Exploring a minibinder for an ASCH domain protein

The target is an ASCH domain-containing protein from Burkholderiales, possibly one domain of a longer chain. Its site mixes aromatic and acidic side chains across helices, strands and loops.

Target sequence: MNIPSSVATFWGAFCAEVGEDCSARFFEAFHFDDNETDANALADLVLAGVKRATASLVWSFENAGGSPPKPGALSVVTYWDGKPACVIETLEVQVVPFQQVSIEFAAIEGEGDRSLEYWRRVHWAYFGRECARVGREPSQVMPVACERFSVIYRART

The starting minibinder has 94 residues: NNLTPEEAEREAEEALELIREAARTINFLKLYLAVRRAGMDKRLQELLQKIMAGTFTEEDEKELLEVMRNMSREEIELFKRLVRQAIASNRGRI

Structure prediction before any mutation:
């Protein structure tokens, strides 16, 4: 798997810390959301232990020629500018229709007031933009990958 | 290290397609800031600003292609890497 050059030094430090080459488990390096303010705020929520889950449209992964991560996958969360923040390990992924995302998942995702009402409003807007990007129409049954994760390595200052 | 005319044309066309992909993702601020930080050609920076501002015209596209055709191999490789990083870094997770 190709580790992006922008995170290669960070990834190497992580593997050295663990004592093994974890590159076969590498899934992607990414920032959250589609703007600088939110991408950075969400990365900081992950580092604070407040955000412990993430949501995506299955269609976004399919548009990139892939599928959602599986348990055991490792990803590098970056800030908007590509600076690495942490390594997360995917623990669980459930694909559900948008309208069936649970109050428990919204709370674990840890965004806003952590309510399902807030989650639905924000994610409807965001997934609407994602749908436009990948040539789909938003719907209450669009497939949402609900991913829980843990932070297993953090950037040093 | 300099490109032949044929290589320069191909590299410029590939970069233009990458820019069009990036424009569809609303990632242009990220690309613009990276290009500015790298100190790349001033006219390139101005043309990216016009894309972000919604004032980019077909004449500007012709100029953008010319700017990219005049890049060295090192410059065009760096630019394409920055564009790809802007595209790939947002996979849709929120």
């Amino acid at each position: 798997m190709n580790i992006p050059s922008s995170v290669a030094t960070f990834w190497g430090a992580f593997c050295a810390e663990v004592g093994e080459d974890c590159s076969a488990r590498f899934f992607e390096a990414f920032h959250f959301d589609d703007n600088e303010t939110d991408a950075n705020a969400l990365a900081d929520l992950v580092l604070a232990g407040v955000k412990r889950a993430t949501a995506s449209l299955v269609w976004s992964f399919e548009n990139a020629g892939g599928s959602p991560p599986k348990p055991g996958a490792l990803s590098v969360v970056t800030y908007w500018d590509g600076k690495p923040a942490c390594v997360i390990e995917t623990l669980e992924v459930q694909v559900v229709p948008f309208q069936q995302v649970s109050i428990e998942f919204a709370a674990i995702e840890g965004e806003g007031d952590r309510s399902l009402e807030y989650w639905r409003r924000v994610h409807w807007a965001y997934f609407g933009r994602e749908c436009a990007r990948v040539g789909r129409e938003p719907s209450q049954v669009m497939p949402v990958a609900c991913e829980r994760f843990s932070v297993i390595y953090r950037a040093r200052t | 290290n300099n490109l032949t005319p044929e290589e320069a044309e191909r590299e410029a066309e590939e970069a233009l397609e990458l820019i069009r992909e990036a424009a569809r993702t609303i990632n242009f601020l990220k690309l613009y800031l990276a290009v500015r930080r790298a100190g790349m050609d001033k006219r390139l920076q101005e043309l990216l600003q016009k894309i972000m501002a919604g004032t980019f015209t077909e004449e500007d596209e012709k100029e953008l292609l010319e700017v990219m055709r005049n890049m060295s191999r090192e410059e065009i490789e760096l630019f394409k890497r920055l564009v790809r990083q802007a595209i790939a870094s947002n996979r849709g997770r929120i």

All structures and outcomes here are computed, and none has been verified by experiment.

The binder initially holds on through its C-terminal tail. Its R93 forms salt bridges with target E28 and E147, lies against F30 and F61, and hydrogen-bonds to S75 and the D33 backbone. Its I94 nestles among target D33, A55, H123, Y126 and F127, with backbone hydrogen bonds to K51, T54 and A55. Each mutant is compared with the working design, the best so far. Substitutions always refer to the binder.

How do K30->P and R93->E affect recognition of the target?

Result: Predicted recognition suffers, and the mutant has no reliable placement. Glutamate puts a negative charge where arginine paired with target E28 and E147. K30 has no steady contact to lose, but proline may disturb its helix, the binder's second.

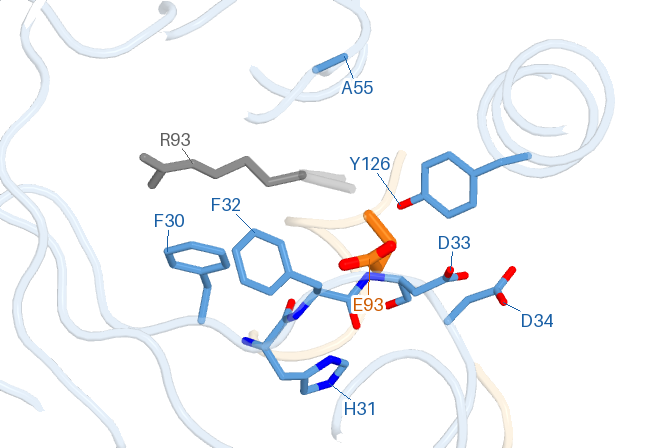
R93->E, overlaid on the earlier pose near target F30, D33 and Y126, with the old side chain gray, the new one orange and target residues blue. Only one of the repeated predictions is pictured each time, with dashes for its possible hydrogen bonds; a bond that most other predictions lack is treated as absent in the text.

Is binding better after K30->Y and R93->M?

Result: No, it is predicted to be worse. The model finds no convincing pose. Methionine is long and could suit the target's phenylalanines, but it cannot replace arginine's salt bridges.

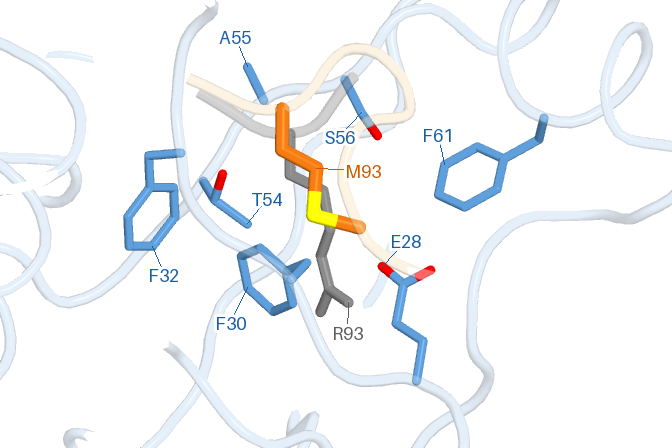
R93->M near target E28, F30 and F61.

What should we expect from K30->R with R93->G?

Result: Expect weaker binding, going by the prediction. The docking becomes uncertain. Position 30 keeps its charge, so suspicion falls on glycine, which removes the side chain that reached the target's acids and rings.

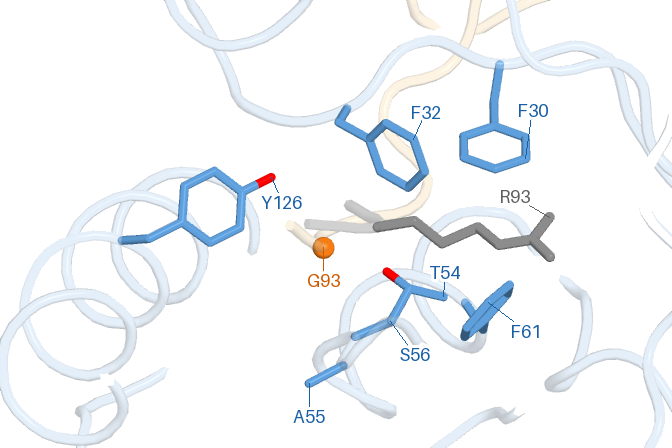
R93->G near target F30, F32 and F61.

In which direction do G92->E and I94->V push binding?

Result: Downward, in the prediction, with no dependable pose. G92, in the tail, only grazes target A55, S56, S60, Y126 and E130. Glutamate could crowd that spot or repel E130, while the shorter valine may fill I94's pocket less well.

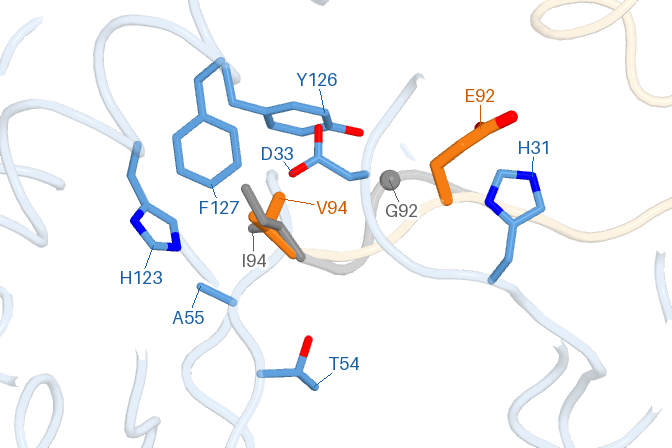
G92->E and I94->V, with target D33, A55, H123, Y126 and F127.

With K30->S and G92->E, is the complex more or less stable?

Result: Less stable, the model suggests, and it cannot settle on a placement. R93 and I94 are both intact this time. The recurring glutamate at 92 is a plausible cause, though it is never tested alone.

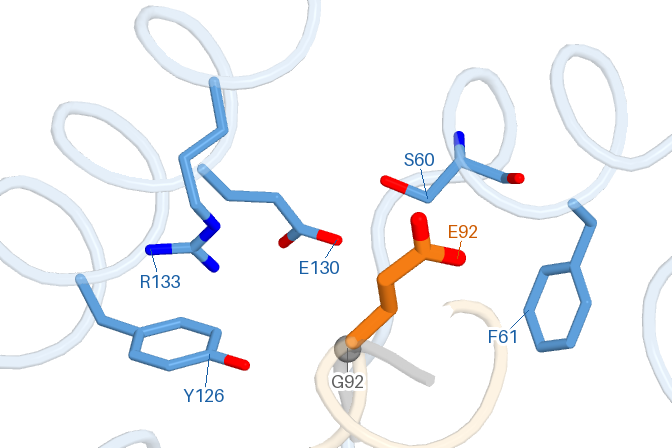
G92->E near target S60, Y126 and E130.

What do R91->L and R93->H do to recognition?

Result: Modelled recognition declines, and the pose is unresolved. Tail residue R91 only brushes target R133, so it has little to lose. Histidine at 93 is shorter than arginine and mostly neutral, probably a poor partner for the target's glutamates.

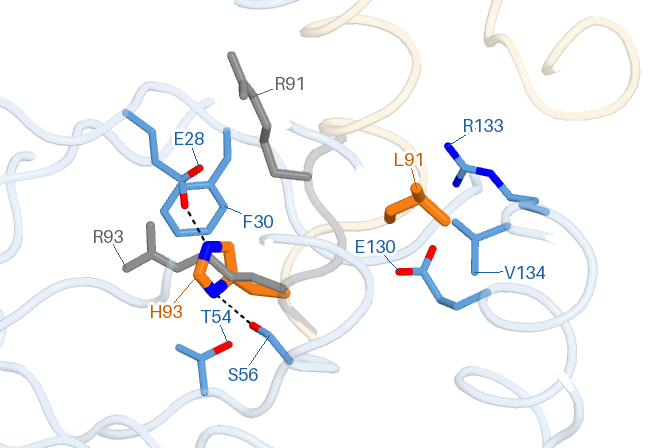
R91->L and R93->H, with target E28, F30, E130 and R133.

Does binding improve with L33->F and R93->E?

Result: No, the prediction is worse, without a trustworthy pose. L33, in the second helix, has no steady target contact in the working design. The charge reversal at 93 is again the likelier problem, so we learn little about phenylalanine.

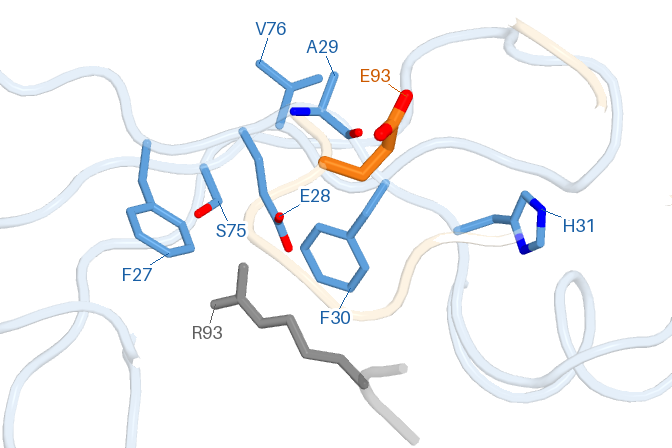
R93->E, overlaid on the earlier pose near target E28, F30 and S75.

What would K30->V and R93->F do?

Result: Binding is predicted to weaken. No clear docking emerges. Phenylalanine might pair with the rings of target F30 and F61, but offers nothing to E28, E147 or S75. This pocket appears to need polar chemistry too.

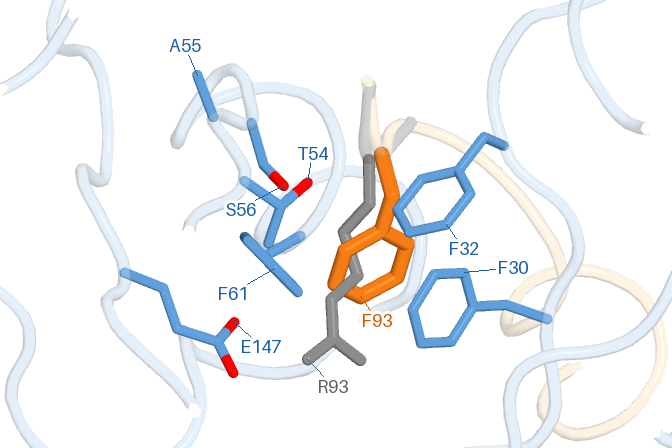
R93->F near target F30, F61 and E147.

Which way do A22->L and A23->G move binding?

Result: Sharply upward, by prediction, and this mutant becomes the working design. Both positions lie in the first helix, and neither touches the target steadily before or after. Elsewhere, binder R37 gains a hydrogen bond to the backbone of target S23. The substitutions may change how the helices sit together, but the contacts at these positions do not explain the gain, and neither can take sole credit.

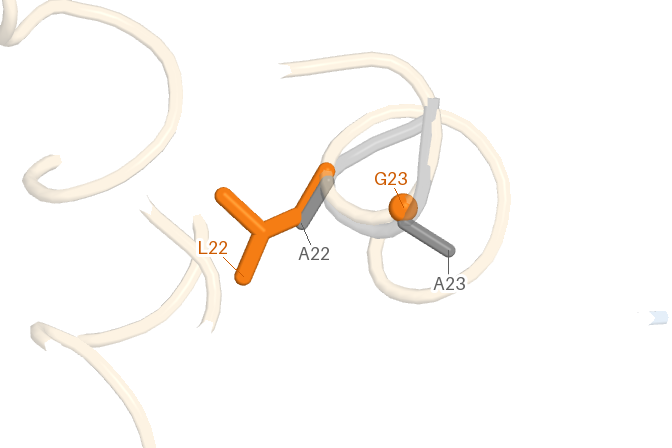
A22->L and A23->G, with the old binder overlaid on the new pose and no target residue near enough to draw.

Would Q85->P and I94->Y make the complex more or less stable?

Result: Much less stable, as modelled, with no credible pose. Q85 rests against target G65 from the binder's fifth helix, which proline could distort. Tyrosine may be too bulky for the pocket that holds I94.

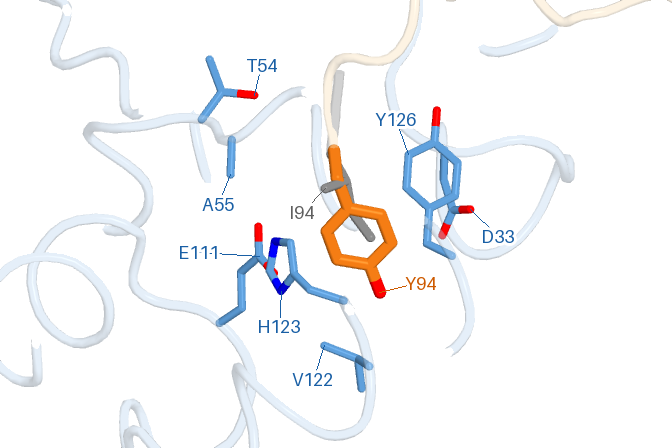
I94->Y near target D33, A55, H123 and Y126.

How does recognition respond to G23->A and L33->I?

Result: Predicted recognition improves, and both substitutions join the working design alongside L22. The restored alanine touches target M1 and I3, where glycine had no steady contact, and alanine generally favors a helix. L33 by now lies against target S23 and F26, and isoleucine keeps those partners. The new contacts point to alanine, but the two effects are not separated.

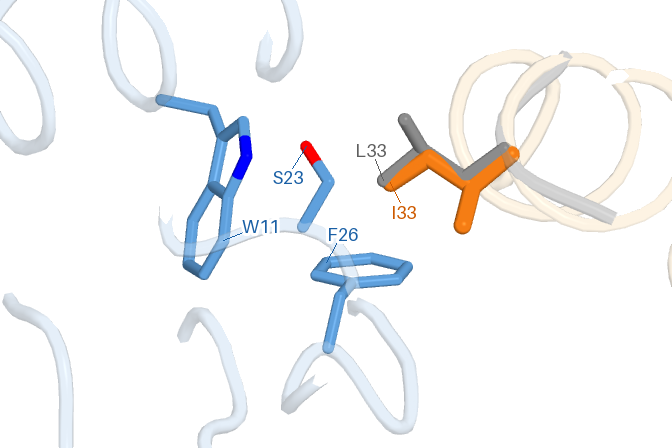
L33->I near target W11, S23 and F26.

Is binding any better with L16->N and R37->H?

Result: No, it is predicted to be far worse. From the second helix, R37 rests on target A24 and hydrogen-bonds to the backbone of S23, A24 and F26. Histidine keeps none of this, probably lacking the reach, and binder Q85 also loses target G65. Position 16 skims target M1 either way, although asparagine could weaken the first helix.

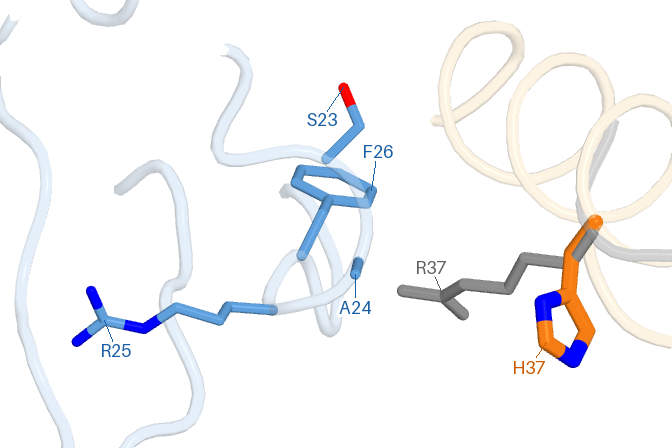
R37->H near target S23, A24 and F26.

What can we expect from R20->W and N90->Y?

Result: Expect roughly unchanged binding, so the working design stays. In the tail, tyrosine lies against target F30 and H31, which asparagine scarcely reached. In the first helix, tryptophan gives up R20's contact with target M1. Other contacts shuffle: binder I26 gains target I3 and H31, F28 trades I3 for P4, I19 loses M1 and A23 loses I3. Gains and losses may cancel.

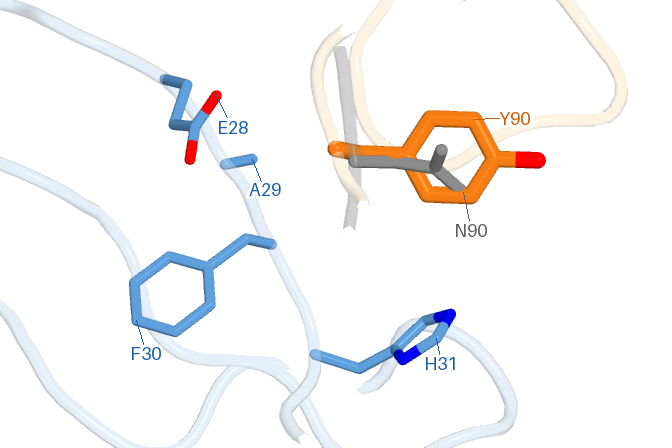
N90->Y near target F30 and H31.

Where do I26->D and Q85->M take binding?

Result: Steeply downward, the model predicts. Loop residue I26 lies against target A29 and F30, a greasy surface ill suited to a charge, and aspartate sits by V7 and G82 instead. Methionine at 85 keeps target G65 but loses A64. Binder M52 gains a backbone hydrogen bond to target S5, while A23, F28 and I51 all lose target I3, suggesting a wider disturbance.

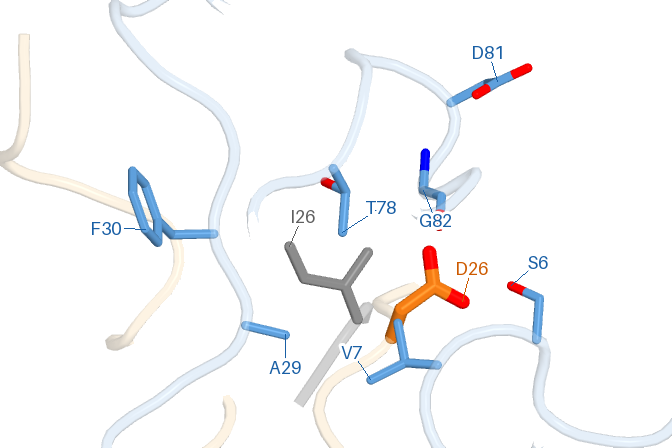
I26->D with target V7, A29, F30 and G82.

Do R37->L and R91->Q leave the complex more or less stable?

Result: Far less stable in the prediction, and the placement becomes unreliable. Leucine cannot make R37's side-chain hydrogen bonds to the target backbone. R91 now forms a salt bridge with target E130, despite lying against the like-charged R133, and neutral glutamine gives up that pairing. Either loss could matter.

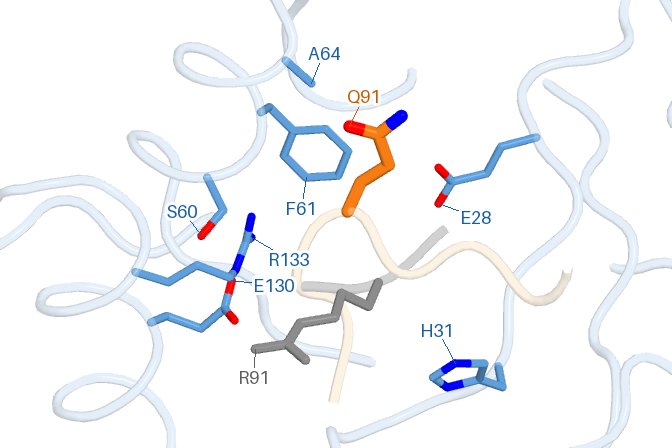
R91->Q near target E130 and R133.

The best design overall carries A22->L and L33->I, with alanine back at 23. It is predicted to bind far better than the start, with a confidently modelled interface.

Final sequence: NNLTPEEAEREAEEALELIRELARTINFLKLYIAVRRAGMDKRLQELLQKIMAGTFTEEDEKELLEVMRNMSREEIELFKRLVRQAIASNRGRI

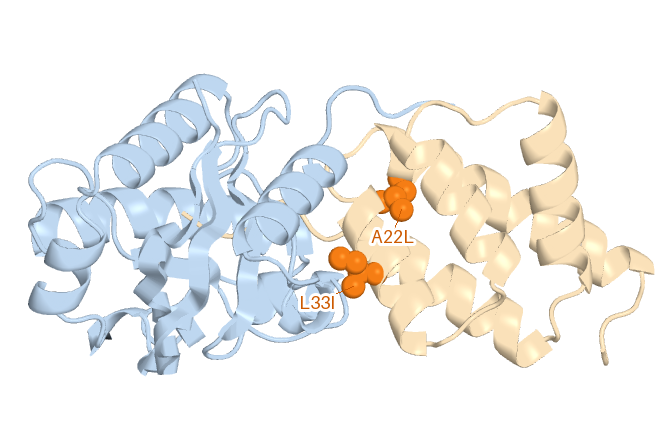
The final complex, with the target pale blue, the binder pale orange and side chains that differ from the start as orange spheres.

The predictions favor a tail with arginine at 93 for target E28 and E147, isoleucine at 94 for the pocket by H123, Y126 and F127, glycine at 92, and arginine at 91 for E130. On the binder's body, they favor a long hydrogen-bond donor, R37, for the target backbone around S23. Nonpolar side chains supply much of the rest: A23 against target M1 and I3, I26 against A29 and F30, and I33 against S23 and F26. L22 is worth keeping, though any benefit appears indirect.

The predictions argue against replacing R93 or R37, resizing I94, putting acids at 26 or 92, and placing proline in helices. Because every mutant pairs two substitutions, each of these preferences remains an inference.